The target is precorrin-2 dehydrogenase from Actinomycetota.

Target sequence: MMLPLALDLSGRNVLVIGMGRMGAHKARQLLEAGARVHVISEALLVDVPEGVASLRVRTYEPGDLEGYFLVVSATANSAVNDQIVAEAHERNILLNVVDDPARCNFYFTAVHRDGDVVISVSSSGASPSLAQWVRHRVQEVLPVGLGRVAQTLREERAALHDQGKSTERDWSQRVQELTRDL

Starting minibinder: SPWEEMNREVLRMYKELAKMIKASGDYREMRREFMELMRRLERLRENGASEEEFRELMEEFREWYRRWRERLA

Every structure and binding outcome here is predicted by computation, not measured.

Would E42I, in the binder's second helix, be considered an affinity-maturing change? No, it sharply erodes predicted affinity. In the starting design, the current lead, this glutamate lies against target R56 and R58 and forms a salt bridge with R58. Isoleucine cannot pair with a charge, which may be why the mutant has no reliable docked position.

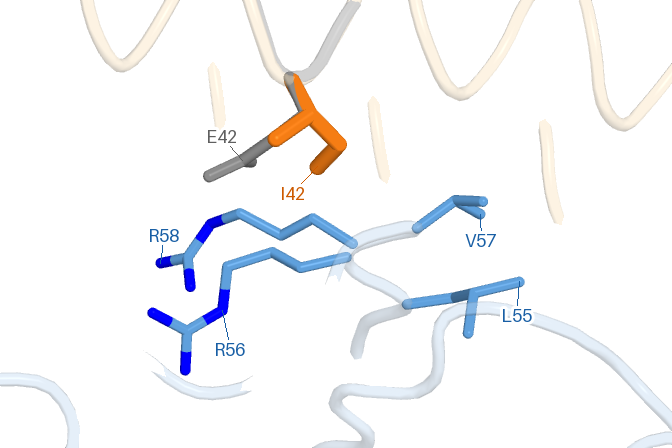
E42I overlaid on the lead's pose near target R56 and R58, with the old side chain gray, the new one orange and target residues blue. Dashes in these pictures mark polar contacts in a single prediction; the description keeps to bonds found in a majority of the models.

How does E42M, at the same binder position, affect recognition of the target? Predicted recognition suffers badly, and again no dependable complex emerges. Methionine is longer and more flexible than isoleucine but equally uncharged, suggesting that the target's arginines need an acidic partner here.

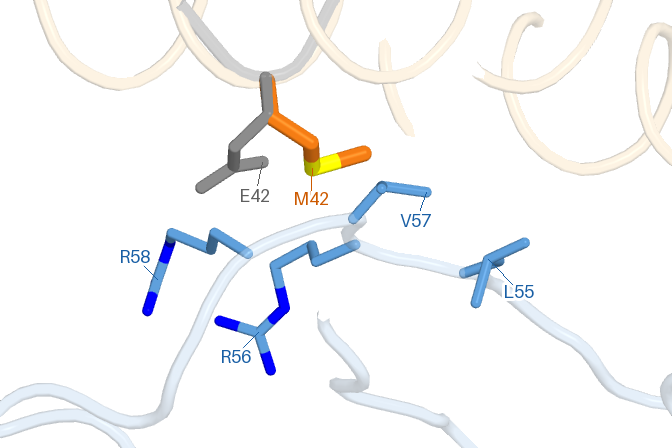
E42M overlaid on the lead's pose beside target L55 through R58.

For W3S, in the binder's first helix, which way does binding move? Downward: modelled binding deteriorates. Tryptophan rests against target R56, whereas serine makes no lasting contact. Binder E42 gains a salt bridge to that arginine and binder R45 moves clear of target R58's like charge, but these shifts apparently cannot replace the broad aromatic ring.

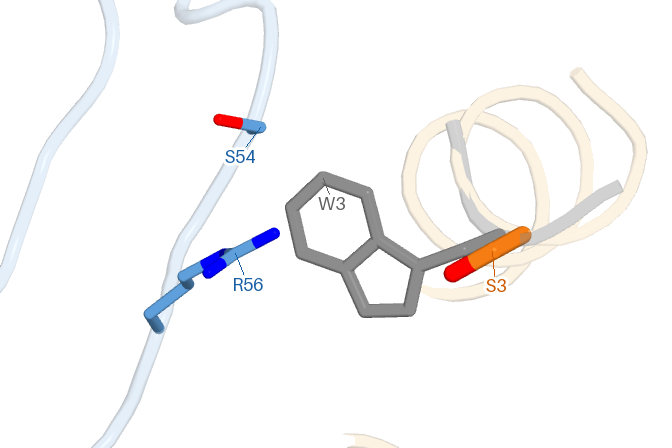
W3S with target S54 and R56.

Is the first-helix mutant L11Q predicted to bind more weakly than the current lead, or more strongly? Much more weakly, the prediction says. Leucine nestles against target V52, S54 and L55, where a loop runs into a strand. With glutamine the binder finds no convincing placement, probably because a polar amide is costly to bury on this largely nonpolar patch.

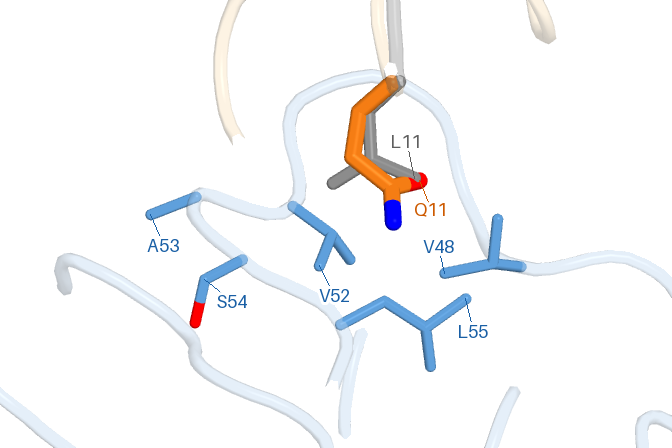
L11Q overlaid on the lead's pose near target V52, S54 and L55.

Would K15W, further along the first helix, count as affinity maturation? Yes, predicted affinity improves. Lysine forms a salt bridge with target D47, hydrogen bonds to the V48 backbone and touches E50. Tryptophan gives up the salt bridge but keeps a hydrogen bond to that backbone and spreads across the target loop from V48 to V52. The wider coverage seems worth more than the charge pair, and this mutant becomes the current lead.

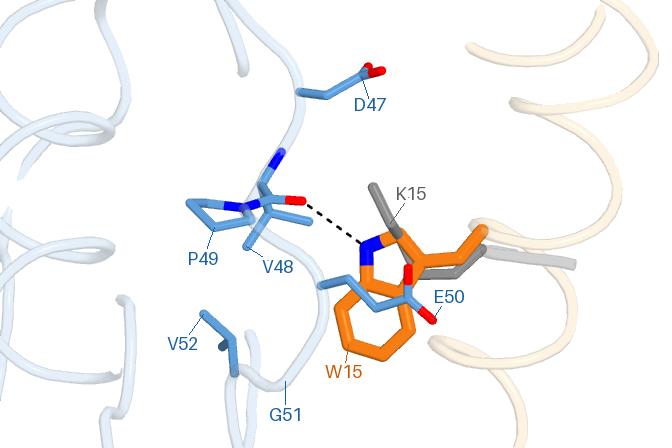
K15W with the target loop from D47 to V52.

What does M35K, in the second helix, do to recognition? It suffers in the model. Methionine sits among target A43, L44 and V57, all nonpolar, while lysine keeps only L44. Binder R31 newly touches target V46, and binder R39 hydrogen bonds to the backbone of target E42, yet a charged tip appears poorly suited to this greasy site.

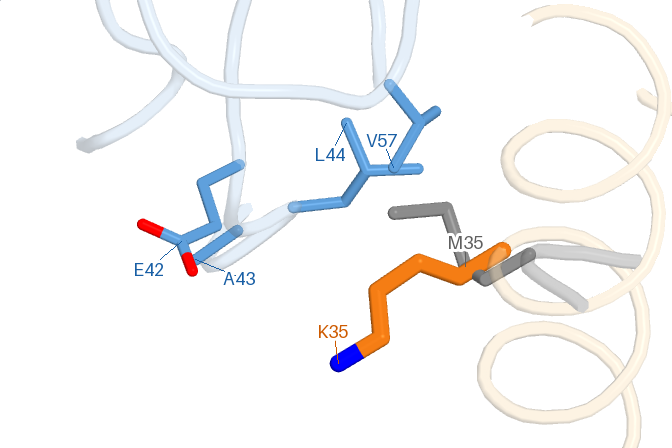
M35K with target A43, L44 and V57.

In which direction does R31Y, a helical turn earlier, shift binding? Predicted binding goes down. In the current lead, this arginine leans on target L44, hydrogen bonds to its backbone and forms a salt bridge with target D47. Tyrosine preserves the L44 interactions but not the salt bridge, making the lost charge pair the likely cause.

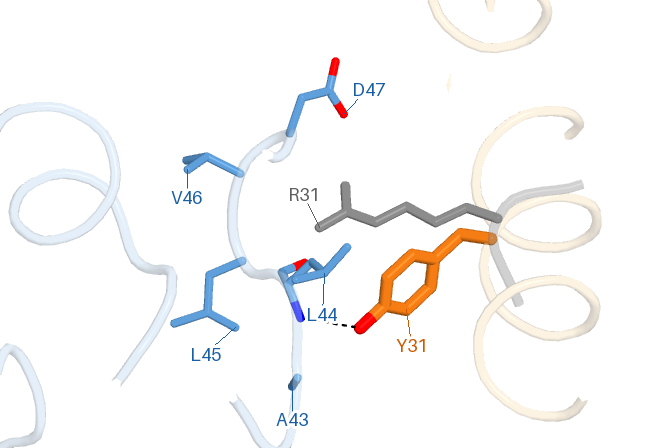
R31Y with target A43 through D47.

With W15 now in the binder, would W3S be expected to bind more weakly than the current lead, or more strongly? More weakly, most likely. Here binder W3 covers target S54 as well as R56, and serine holds on to neither. Binder R45 comes to rest against target R56, but the predicted penalty for removing the ring persists in this new background.

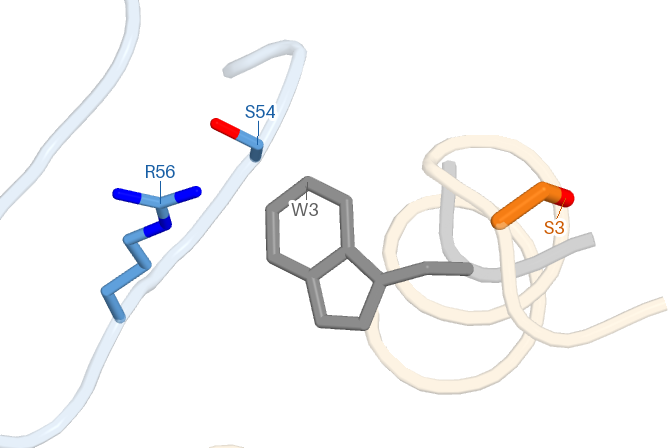
W3S in the W15 background, with target S54 and R56.

Is L11I, which exchanges one hydrophobic side chain for its isomer, an affinity-maturing mutation? No, it erodes computed affinity. Isoleucine retains leucine's contacts with target S54 and L55 and adds V52, while binder R31 gains a hydrogen bond to the target L45 backbone. These contacts do not explain the decline. Isoleucine branches closer to the backbone, so it may fit less comfortably or favor the helix less.

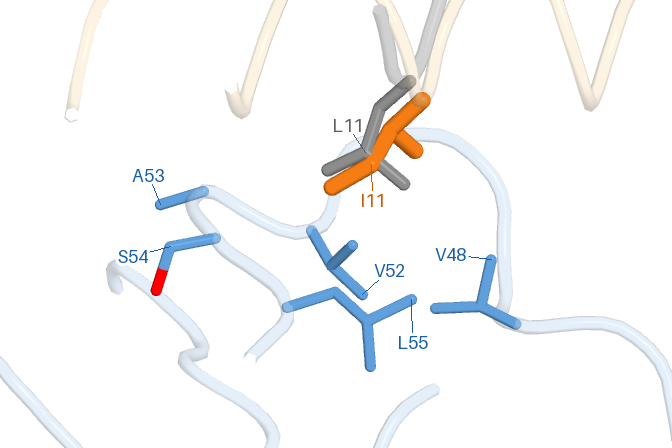
L11I with target V52, S54 and L55.

How does E56R, in the binder's third helix, affect recognition? Predicted recognition improves greatly. Neither the glutamate nor the arginine keeps steady contact with the target, so the interface offers no direct explanation. Reversing the charge might influence the binder's own fold or its longer-range electrostatics, but that is conjecture. This mutant, carrying K15W+E56R, becomes the current lead.

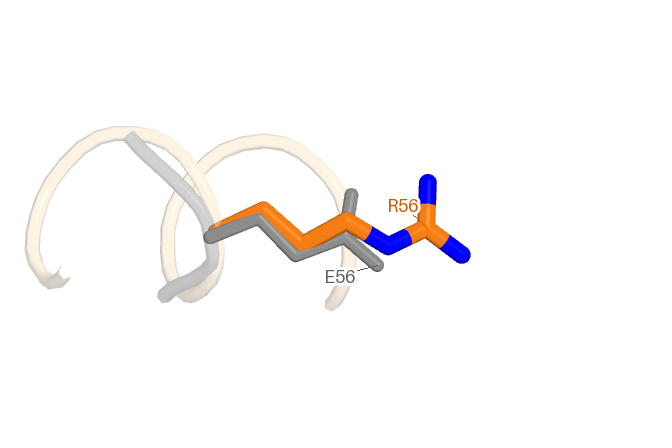
E56R, with no target residue close enough to be drawn.

Which way does binding go with M35E in the second helix? Downward, according to the model. Glutamate still touches target A43 and L44 and adds a hydrogen bond to the L44 backbone, but loses methionine's reach to V57. Elsewhere, binder R31 gains contacts with target L45 and V46, binder F34 meets target L44, and binder W15 slips off target V48. Both lysine and glutamate lose V57, which suggests that this position needs a long, uncharged side chain.

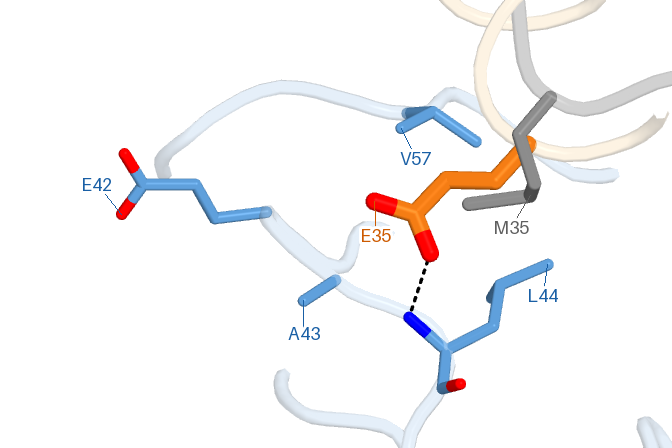
M35E with target A43, L44 and V57.

Is E70R, near the end of the third helix, predicted to bind more weakly or more strongly than the current lead? Probably neither; the predictions are roughly equal. The position has no steady contact with the target before or after the mutation. Swapping glutamate for arginine on this helix evidently does not always help, and the lead stays as it is.

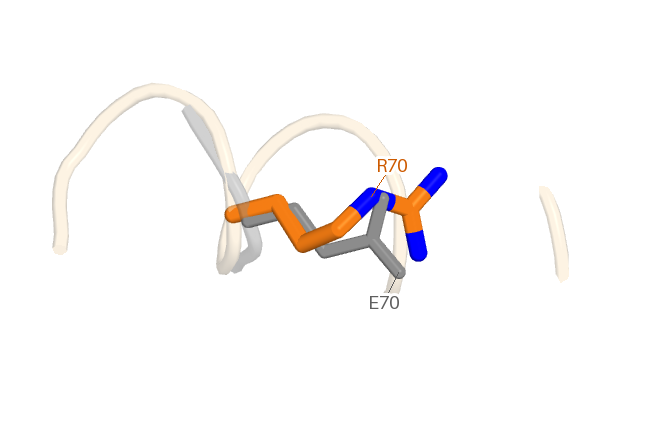
E70R, with no target residue near enough to show.

Would A18K, in the first helix, mature affinity? No, predicted affinity stays flat. Alanine makes no lasting contact, while lysine reaches target D47 and forms a salt bridge with it. At the same time, binder R31 loses its own bridge to D47. One charge pair seems simply to replace another, and the mutation is not kept.

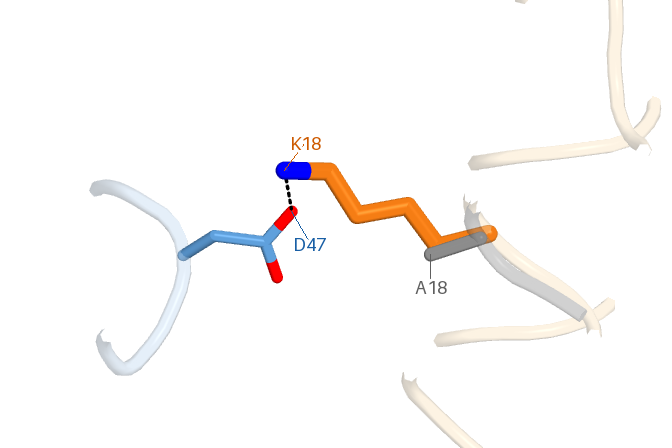
A18K with target D47.

What effect does E59R, in the third helix, have on recognition? It looks essentially the same in the model. Neither side chain engages the target consistently, and a new contact between binder N7 and target L55 brings no clear benefit. The lead is unchanged. Since this mutation alters net charge just as E56R does, the earlier gain probably depends on something particular to binder position 56.

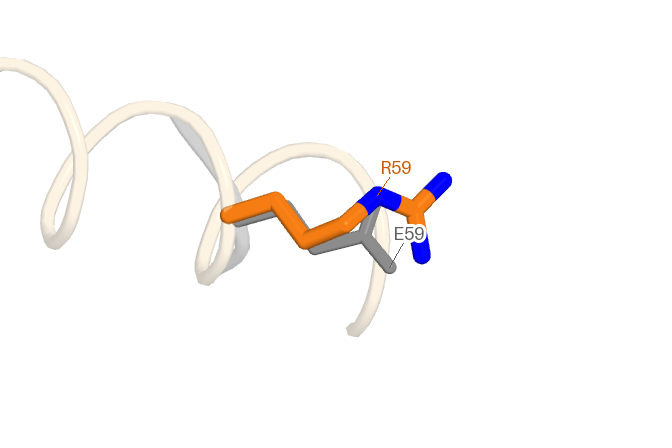
E59R, with no target residue within drawing range.

For E46D, in the second helix, in which direction does binding change? Steeply downward, by prediction. Glutamate forms a salt bridge with target R58, despite lying near the like charge of target E61. Aspartate, shorter by a methylene, loses that bridge and only grazes target R56. Binder E42 gains a bridge to target R56 and binder R45 moves away from target R58, while binder W15 loses its packing against target V48. The charge is unchanged, so reach appears to be what is missing.

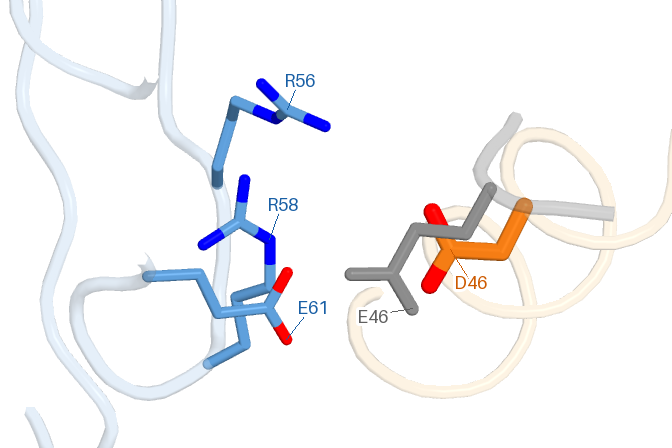
E46D with target R56, R58 and E61.

Would the first-helix mutant L11R be expected to bind more weakly than the current lead, or more strongly? Far more weakly, the model suggests. The lead's leucine sits against target S54 and L55, and with arginine there the model cannot settle on a trustworthy complex. As with glutamine, the probable trouble is a polar group forced into a snug, largely nonpolar site.

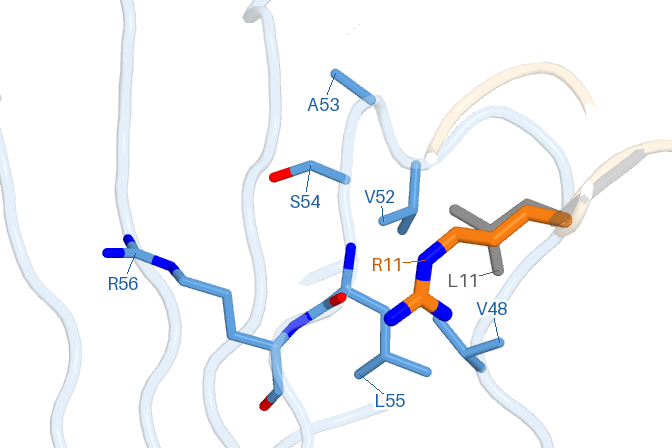
L11R overlaid on the lead's pose near target V52, S54, L55 and R56.

The best design overall is K15W+E56R, which has a confidently modelled interface and is predicted to bind far better than the starting binder.

Final sequence: SPWEEMNREVLRMYWELAKMIKASGDYREMRREFMELMRRLERLRENGASEEEFRRLMEEFREWYRRWRERLA

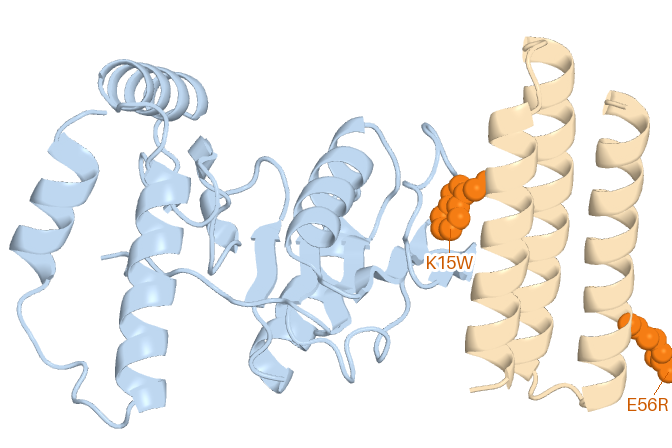
The whole final complex, with the target pale blue, the binder pale orange and the side chains that differ from the start as orange spheres.

For this target, the predictions favor a binder whose first two helices cover the stretch from target A43 to R58. At the nonpolar center, they favor leucine at binder position 11, against target S54 and L55, and methionine at 35, against target A43, L44 and V57. They also favor tryptophans at binder positions 3 and 15, the former on target R56 and the latter across the target loop from V48 to V52.

Around that center, the models prefer well-placed charges: glutamates at binder positions 42 and 46 for target R58, and arginine at 31 for target D47. Away from the interface, arginine at binder position 56 is strongly favored for reasons the contacts leave open. Binder N7, Y14, K19, Y27, M38 and R39 also touch the target, but were not mutated, so their importance is untested.

The predictions argue against polar or charged residues at binder position 11, and even against isoleucine there. They also disfavor either charge at 35, a tiny side chain at 3, tyrosine at 31, hydrophobic replacements at 42 and a shorter acid at 46. A new contact alone is no guarantee of better predicted binding, especially when it displaces one the binder already has.